# Designing a nanobody against a ToxN/AbiQ family toxin

The target is a type III toxin-antitoxin system ToxN/AbiQ family toxin from Bacillota.

Target sequence: MKINNSPPKNPKDKAKLFTIENEYINKLKSIDSRVQNNYKGQRLYYKSDLEVGEGINYYVPLSSAKESQKKITNKSVFKLYGDKAQEDFLGVLHINNLIPVPDQYAKIWSPLAKTDERYLTLVIKQARYIKAHEEEINKDCKLMVDSNMGTLDPVYFSKNRKDIMTYKRITSDLTKLEQVSKAERNTSDSVRHRSNDIEIN

Starting nanobody, numbered sequentially along the chain: DVQLQESGGGLVQAGGSLRLSCAASGSILDFYILGWWRQAPGKEREFVARIIDGVTTNLADSVKGRFTISIDSAENTLALQMNRLKPEDTAVYYCFAFNDNSYWGQGTQVTVSS

The two are predicted to dock like this:
């Protein structure tokens, strides 16, 4: 398991972070109120390894540190730390709030000229930590999806029932959200073709 | 304990060029953000250019296409190449470094005559 126990070859390597189209997030929120706020398209997400179908992946919302997050001990969040490990708490990936997103609605995030230096530094540190722990993060993402959809190994479920029932309660209805994501992929492609035919200079 | 020292300022005719340099007492690559701000008389200090994590650059709209920011790892310096200078670029230019704390140089005067 070299990725779990090994740092990245270059310690400055960073995970790519994304923003997601606000209208799509609002559509998901209208279906399930547990979908996290998108802050008018400014929330950052990690793109997981979990695919729903071609061009649709699970994305995990990122947040800065809050004291209440430190007290969470289950896998609903993945805690992020800076160079001094536990002493430098940077926030979390909200594993339980992962959502399926057609990739055309996601953009690689790049900082704007007006973005605050402290925020930029926080995001750099978070992205480095995420990169160093991708295997573990994606394992936790798979656990959340499998808990929600009832596709866990029965022996594992029986040994971990309390946590899995919690995960099922606190995740969105991923079956419904996956259906929406597939419909949106097809609709968005159709709309984009019409727009290109009409207004291209 | 981090010290930044600017050099390369001076008087130049409009349309001319200057190259500012900033030396740091420690490794310049240890900073998350390196940049240049400027302050004209009677105005607030304003952003000019920065490098984020050694690779991503931001430039103020007023200097895009005219200024280039770079790092010289061998010389351990941050540079600002300023081309097609305008009288509006007249200001004290400050080197800036950020590594959880803000560090500022003493500033170097750039004067662009019309």
């Amino acid at each position: 398991m070299k990725i779990n126990n090994s740092p990245p070859k270059n310690p400055k390597d960073k995970a790519k972070l994304f923003t997601i189209e606000n209208e799509y997030i609002n559509k998901l929120k209208s279906i399930d109120s547990r979908v996290q706020n998108n802050y008018k398209g400014q929330r950052l997400y990690y793109k997981s390894d979990l695919e729903v179908g071609e061009g649709i992946n699970y994305y995990v919302p990122l947040s800065s540190a809050k004291e209440s997050q430190k007290k969470i001990t289950n896998k609903s969040v993945f805690k992020l730390y800076g160079d001094k490990a536990q002493e430098d708490f940077l926030g979390v990936l909200h594993i339980n709030n992962l959502i399926p997103v057609p990739d055309q609605y996601a953009k690689i995030w790049s900082p704007l000229a007006k973005t605050d230096e402290r925020y930029l530094t926080l995001v750099i540190k978070q992205a480095r930590y995420i990169k160093a722990h991708e295997e573990e993060i994606n394992k936790d993402c798979k656990l959340m999806v499998d808990s929600n959809m009832g596709t866990l190994d029965p022996v594992y479920f029986s040994k971990n029932r309390k946590d899995i029932m919690t995960y099922k309660r606190i995740t969105s209805d991923l079956t419904k959200l996956e259906q929406v994501s597939k419909a949106e992929r097809n609709t968005s492609d159709s709309v984009r073709h019409r727009s290109n035919d009409i207004e291209i200079n | 304990d981090v010290q930044l020292q600017e050099s390369g300022g001076g008087l130049v005719q409009a349309g001319g060029s200057l190259r500012l340099s900033c030396a740091a007492s420690g490794s310049i690559l240890d900073f998350y953000i390196l940049g240049w701000w400027r302050q004209a008389p009677g105005k607030e200090r304003e952003f000019v250019a920065r490098i984020i994590d050694g690779v991503t650059t931001n430039l103020a709209d007023s200097v895009k296409g005219r200024f280039t920011i770079s790092i010289d790892s061998a010389e351990n310096t941050l540079a600002l190449q300023m081309n097609r200078l305008k009288p509006e670029d007249t200001a004290v230019y400050y080197c800036f470094a950020f590594n959880d704390n803000s560090y500022w140089g003493q500033g170097t005067q750039v004067t662009v005559s019309s």

All structures and outcomes here are computed predictions, and none is an experimental measurement.

## CDR2 and CDR3

Step 1 changes the binder's isoleucine 52 to proline and threonine 56 to glutamine. Ile52 packs against target Pro111, Leu120 and Ile124, and Thr56 rests on Pro111. The pair is predicted to be severely damaging, so the starting design remains the current lead. Pro52 reaches only Leu120 and Gln56 just grazes Ser110 and Pro111, although binder Val55 now meets Pro111. Poorer coverage of this hydrophobic patch is a likely cause.

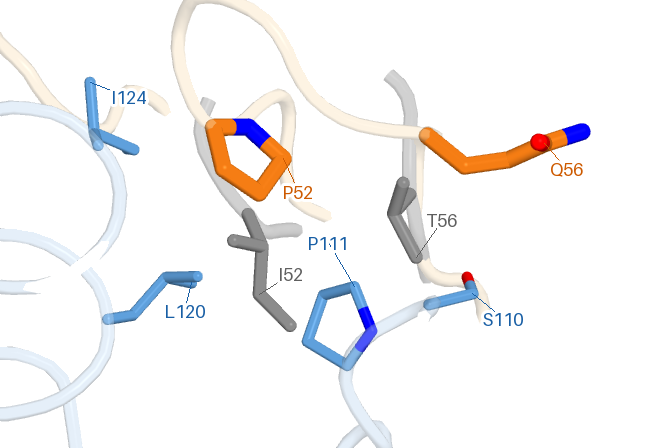
Isoleucine 52 to proline and threonine 56 to glutamine near Ser110, Pro111, Leu120 and Ile124, with old side chains gray, new ones orange and target residues blue. These views use one predicted model apiece and draw its polar contacts as dashes; the description keeps to bonds found in a majority of the models.

Step 2 takes leucine 59 to phenylalanine and phenylalanine 98 to valine. Leu59 hardly reaches target Ala113, while Phe98 lies against target Glu117 and Arg118. The prediction is damaging, and both are discarded. Phe59 stays marginal, and Val98 only brushes Glu117 and Thr121. The binder shifts, losing hydrogen bonds to target Lys12 and Ala113. Valine may be too short to fill the space.

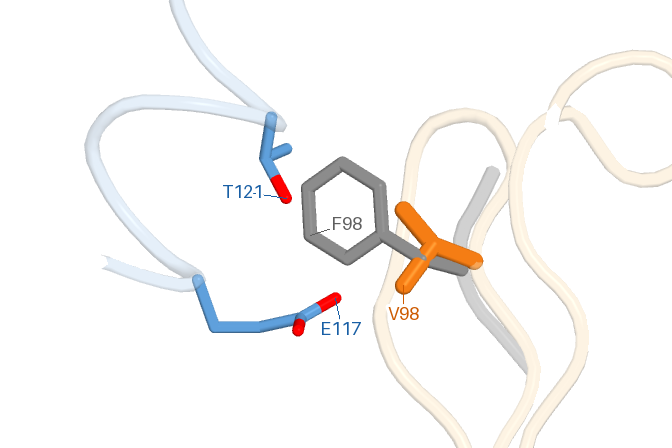
Phenylalanine 98 to valine near target Glu117 and Thr121, with the old binder laid onto the new pose.

Step 3 combines tyrosine 32 to isoleucine, in CDR1, with phenylalanine 98 to leucine. Tyr32 covers target Thr121, Ile124 and Lys125, and Phe98 covers Glu117 and Arg118. These substitutions are predicted to be tolerated, with no real change, and the current lead stays. Both new side chains keep the same partners, suggesting that aliphatic bulk can stand in for these rings.

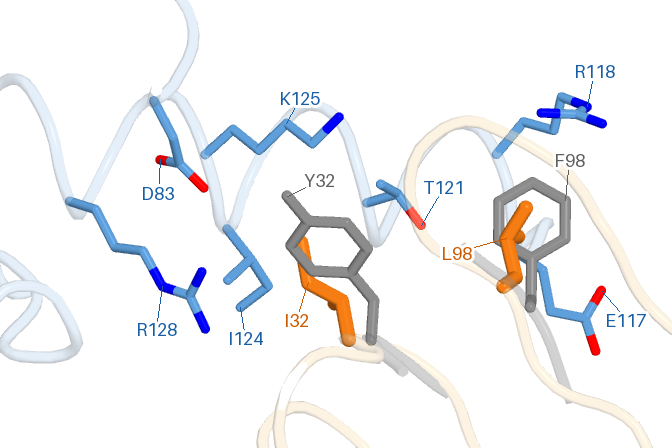
Tyrosine 32 to isoleucine and phenylalanine 98 to leucine beside target Glu117, Arg118, Thr121, Ile124 and Lys125.

Step 4 changes threonine 57 to isoleucine and phenylalanine 98 to arginine. Thr57 has no stable partner, and Phe98 sits on target Glu117 and Arg118. The variant is predicted to be advantageous and becomes the current lead. Ile57 also lacks a partner, whereas Arg98 keeps the packing and adds a hydrogen bond to target Thr121. A long chain with a polar tip plausibly suits this site, though the two substitutions are not tested separately.

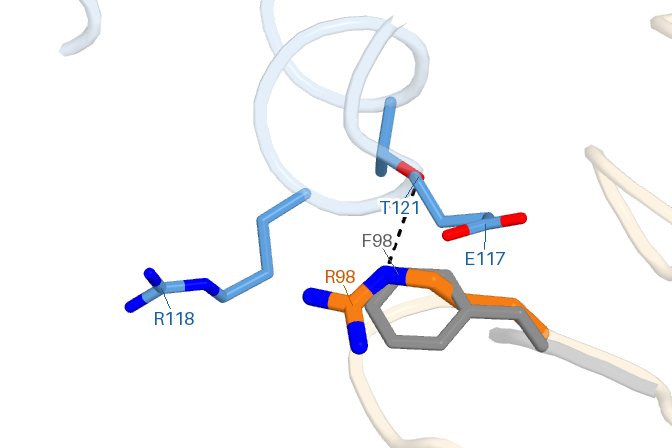
Phenylalanine 98 to arginine beside target Glu117, Arg118 and Thr121.

## The target's loops and neighboring helix

Step 5 changes arginine 50 to leucine. In CDR2, Arg50 donates hydrogen bonds to the backbone of target Leu112, Ala113 and Thr115 and forms a salt bridge with Glu117. The predicted effect is highly damaging, and arginine is kept. The variant cannot be placed reliably on the target. Leucine has neither charge nor side-chain donors, so it probably leaves this cluster of oxygens unsatisfied.

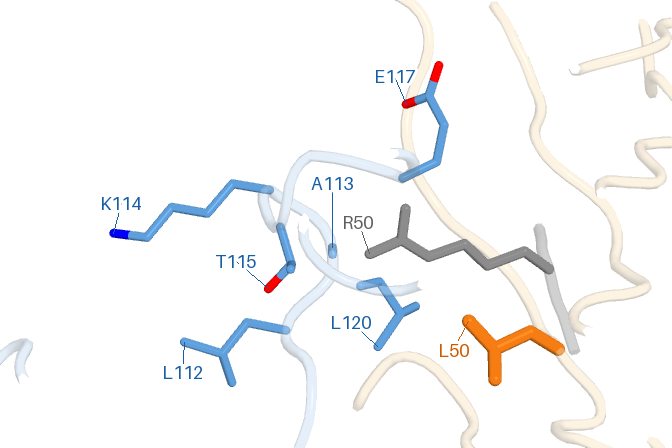
Arginine 50 to leucine near target Leu112, Ala113, Thr115 and Glu117.

Step 6 pairs tyrosine 32 to asparagine with aspartate 100 to asparagine. In the current lead, Tyr32 spans target Thr121, Ile124, Lys125 and Arg128. Asp100, in CDR3, forms a salt bridge with Lys125 but also lies near the like-charged target Asp88. Together they are predicted to be very damaging and are dropped. Asn32 packs only on Ile124 and hydrogen-bonds to Arg128, while Asn100 reduces the salt bridge to a hydrogen bond. The smaller footprint, the lost charge or both could be responsible.

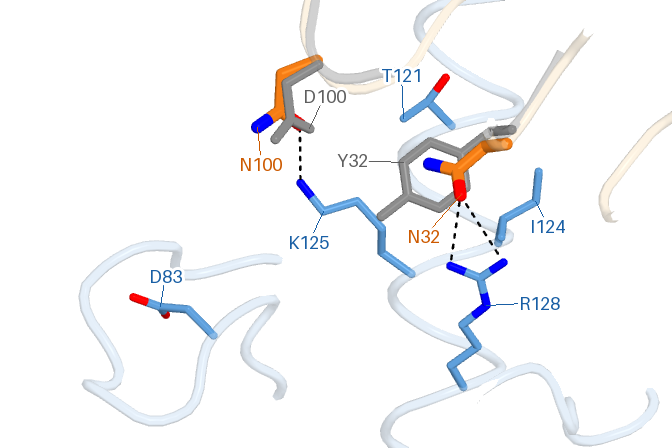
Tyrosine 32 to asparagine and aspartate 100 to asparagine near target Thr121, Ile124, Lys125 and Arg128.

Step 7 takes aspartate 53 to serine and leucine 59 to isoleucine. Asp53 forms salt bridges with target Lys14 and Arg128 and packs on Lys14 and Ile124, while Leu59 skims target Ala113. This variant is predicted to be damaging and is set aside. Ser53 retains only the packing on Lys14, and Ile59 has no lasting contact. Removing an acid from between two basic residues is the likelier explanation.

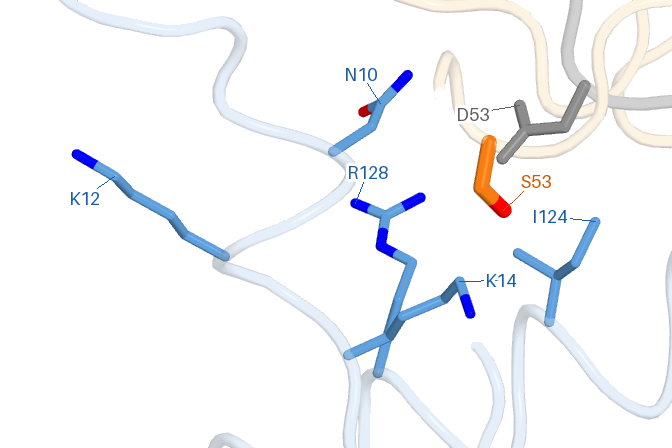
Aspartate 53 to serine near target Lys14, Ile124 and Arg128.

Step 8 changes tyrosine 32 to asparagine and arginine 98 to lysine. Tyr32 lies along the target helix from Thr121 to Arg128, and Arg98 packs on Glu117 and Arg118 while bonding to Thr121. A strongly damaging prediction leaves the current lead in place. No dependable binding geometry emerges. Asparagine's small surface is again a suspect, so this says little about lysine alone.

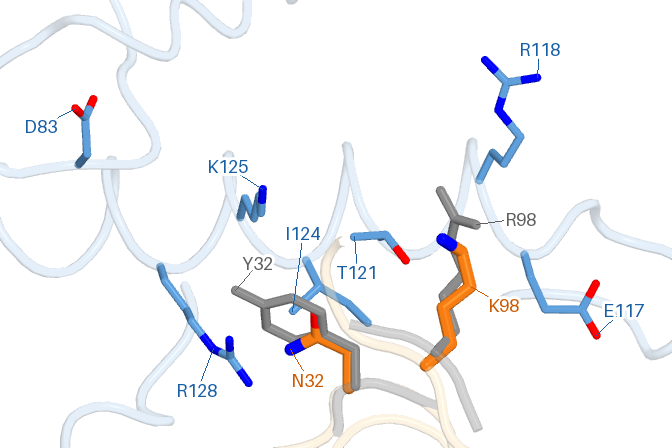
Tyrosine 32 to asparagine and arginine 98 to lysine along the target helix from Glu117 to Arg128.

Step 9 changes valine 55 to glutamate, at a CDR2 position with no consistent target contact. The substitution is predicted to be advantageous and is carried forward. Glu55 forms a salt bridge with target Lys14, which already pairs with binder Asp53. The gain probably comes from adding a complementary charge without giving up an existing contact.

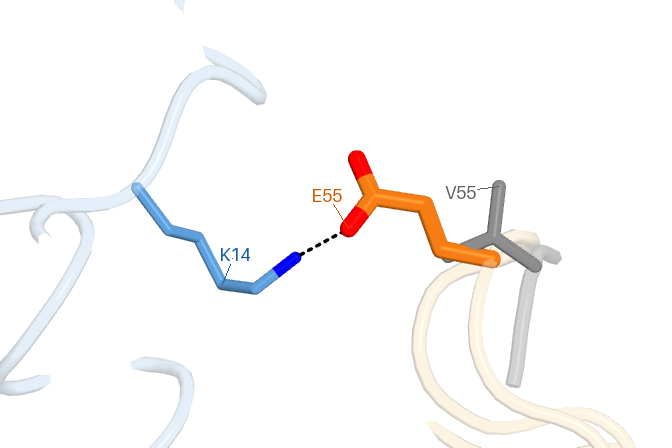
Valine 55 to glutamate beside target Lys14.

Step 10 changes tyrosine 32 to histidine. In the current lead, Tyr32 packs on target Thr121, Ile124, Lys125 and Arg128 and also hydrogen-bonds to Asp83. Histidine is predicted to be damaging, so tyrosine stays. His32 loses Asp83 and Arg128, although binder Asn99 gains a backbone hydrogen bond to Thr121. Since isoleucine is tolerated in step 3 without those two contacts, histidine's greater polarity may matter as well as its shorter reach.

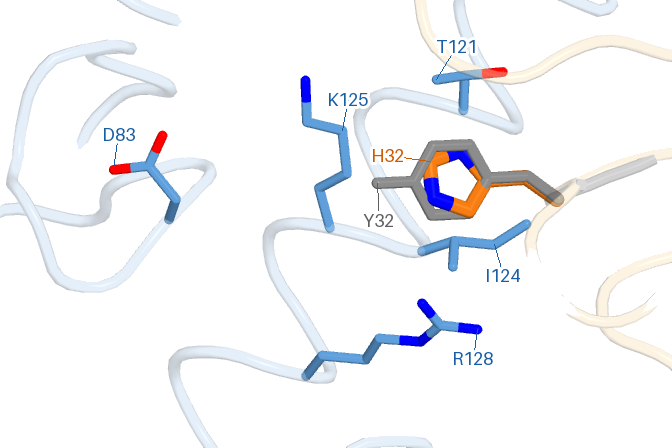
Tyrosine 32 to histidine near target Asp83, Thr121, Ile124, Lys125 and Arg128.

Step 11 combines tyrosine 32 to arginine with arginine 98 to glutamate. Tyr32 touches target Asp83 and the helix from Thr121 to Arg128, and Arg98 touches Glu117, Arg118 and Thr121. The combination is predicted to be severely damaging and is not kept. With no trustworthy placement to inspect, repulsion is only a hypothesis: Arg32 would face target Lys125 and Arg128, and Glu98 would face Glu117.

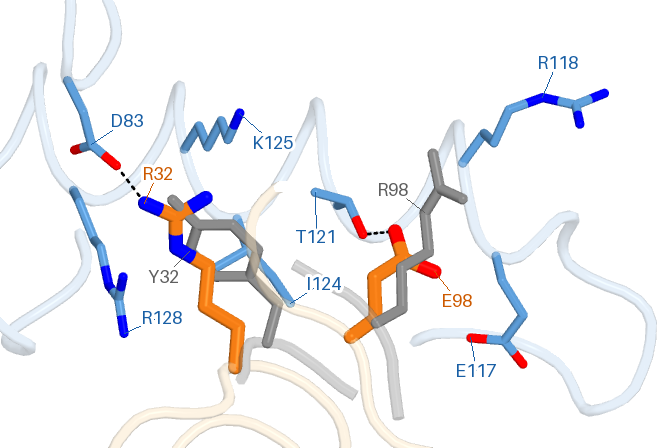
Tyrosine 32 to arginine and arginine 98 to glutamate near target Asp83, Glu117, Arg118, Thr121, Lys125 and Arg128.

## The surface around target Pro111 and Glu117

Step 12 changes arginine 50 to lysine and isoleucine 52 to valine. Arg50 engages target Glu117 and the backbone of Leu112, Ala113 and Thr115, while Ile52 covers Pro111, Leu120 and Ile124. The pair is predicted to be advantageous, and both enter the current lead. All those contacts survive, Lys50 adds packing on Ala113, and binder Asn58 now packs on Leu112. Smaller side chains with the same chemistry may let CDR2 fit more snugly, though neither can be credited alone.

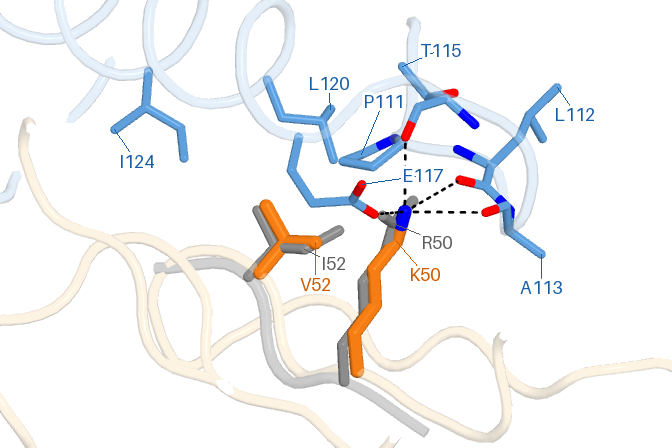
Arginine 50 to lysine and isoleucine 52 to valine near target Pro111, Leu112, Ala113, Thr115, Glu117, Leu120 and Ile124.

Step 13 takes aspartate 53 to leucine and asparagine 99 to arginine. Asp53 pairs with target Lys14 and Arg128, and Asn99 makes only glancing contact with target Thr121. The outcome is predicted to be very damaging, and the current lead stands. The binder's position becomes uncertain. As in step 7, losing the acid is a plausible cause, but Arg99 may contribute.

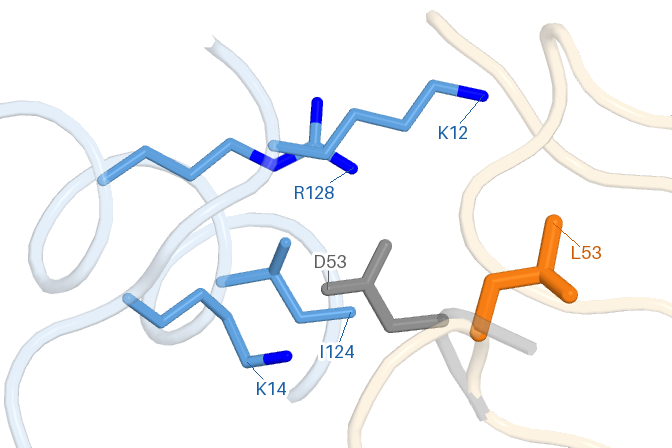
Aspartate 53 to leucine near target Lys12, Lys14, Ile124 and Arg128, with the variant laid onto the earlier design's pose.

Step 14 changes lysine 50 to glycine. Lys50 bonds to the backbone of target Leu112, Ala113 and Thr115, packs on Ala113 and pairs with Glu117. Glycine is predicted to be highly damaging and is rejected. Gly50 scarcely meets Ala113. Nearby contacts rearrange, with binder Val52 reaching Ala113 and binder Trp37 leaving Glu117. Together with step 5, this suggests that the site needs a positively charged donor.

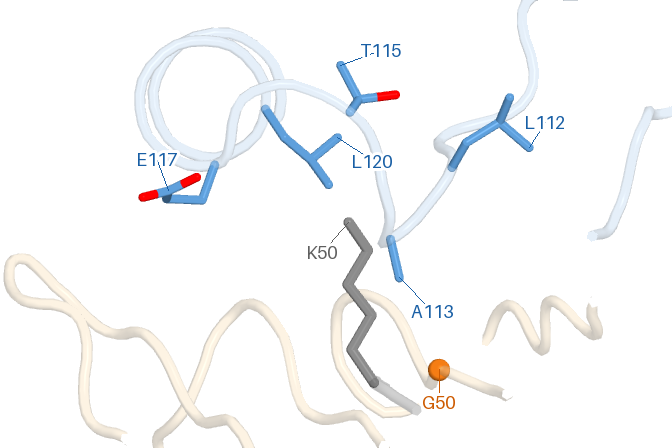
Lysine 50 to glycine near target Leu112, Ala113, Thr115 and Glu117.

## CDR1 against the helix

Step 15 changes isoleucine 33 to phenylalanine. Ile33 nestles against target Glu117 and Leu120. The prediction is severely damaging, so isoleucine remains. No convincing arrangement of the complex is found, perhaps because the larger, rigid ring cannot fit against the helix.

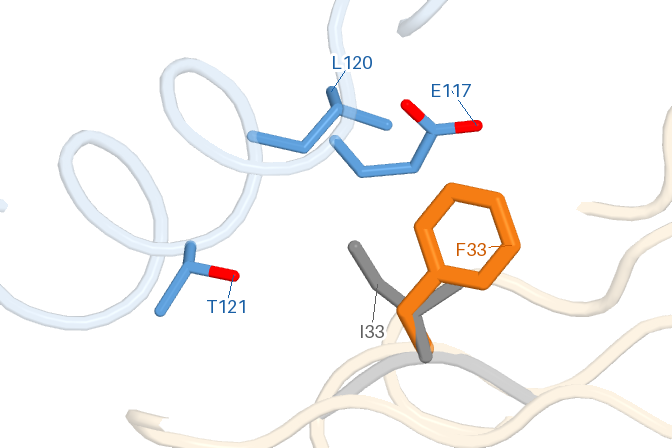
Isoleucine 33 to phenylalanine near target Glu117, Leu120 and Thr121.

Step 16 pairs tyrosine 32 to leucine with valine 52 to serine. Tyr32 covers target Thr121, Ile124, Lys125 and Arg128, and Val52 covers Pro111, Leu120 and Ile124. Both are discarded, as the pair is predicted to be strongly damaging. Leu32 loses only Arg128, but Ser52 keeps only Leu120. Because Leu32 has the same partners as the tolerated Ile32, suspicion falls mainly on a small polar serine facing a hydrophobic patch.

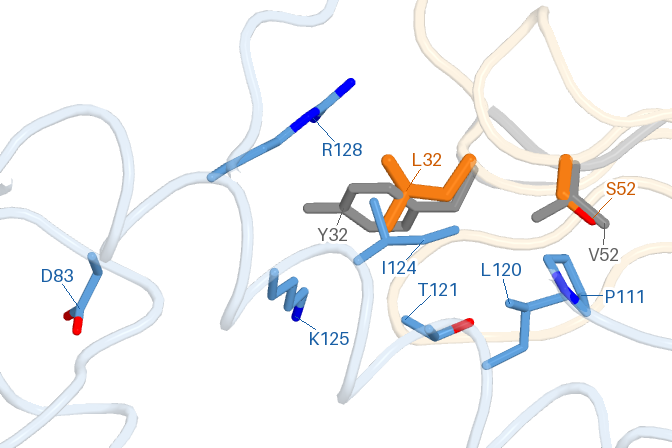
Tyrosine 32 to leucine and valine 52 to serine near target Pro111, Leu120, Thr121, Ile124, Lys125 and Arg128.

Step 17 changes tyrosine 32 to asparagine and isoleucine 33 to tyrosine. Tyr32 lies on target Thr121, Ile124, Lys125 and Arg128, and Ile33 on Glu117 and Leu120. This too is predicted to be very damaging and is dropped. The binder cannot be positioned with confidence. Lost packing at 32 and crowding at 33 would each agree with earlier steps.

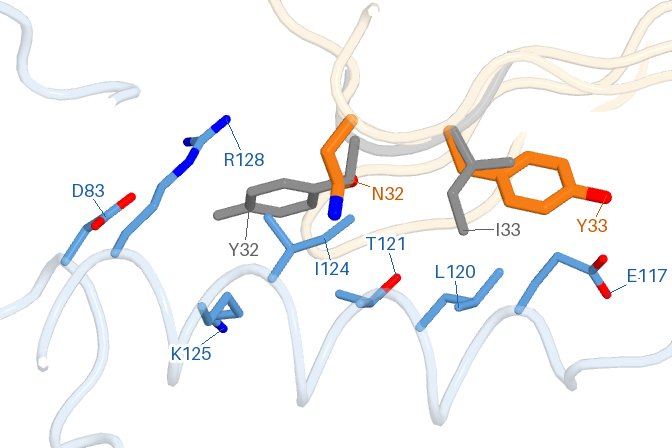
Tyrosine 32 to asparagine and isoleucine 33 to tyrosine along the target helix from Glu117 to Arg128, with the variant laid onto the earlier design's pose.

## The interface as a whole

The best design is the lead from step 12, carrying Lys50, Val52, Glu55, Ile57 and Arg98. It is predicted to be far better than the start, with a confidently modelled interface.

Final sequence: DVQLQESGGGLVQAGGSLRLSCAASGSILDFYILGWWRQAPGKEREFVAKIVDGETINLADSVKGRFTISIDSAENTLALQMNRLKPEDTAVYYCFARNDNSYWGQGTQVTVSS

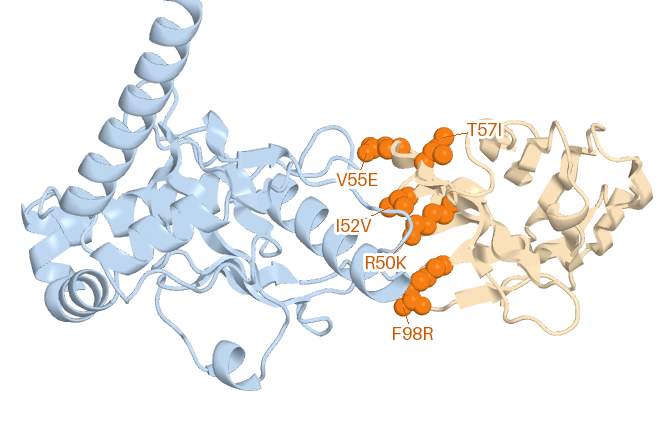
The final complex, with the target pale blue, the binder pale orange and side chains that differ from the start as orange spheres.

The predictions favor a positive donor at binder position 50, facing target Glu117 and the backbone of Leu112, Ala113 and Thr115. They favor a branched hydrophobic residue at 52, over target Pro111, Leu120 and Ile124, and acids at 53 and 55 for the basic patch of target Lys14 and Arg128.

Along the helix, they favor a sizable, mostly nonpolar side chain such as tyrosine at binder position 32, isoleucine at 33, and a long side chain at 98, with arginine able to bond to target Thr121. Binder Asp100 pairs with target Lys125, though its contribution is never isolated.

The predictions argue against leucine or glycine at 50, histidine at 32 and aromatic rings at 33. On the weaker evidence of paired substitutions, they also disfavor proline or serine at 52, asparagine or arginine at 32, valine or glutamate at 98, and removing the charge at 53.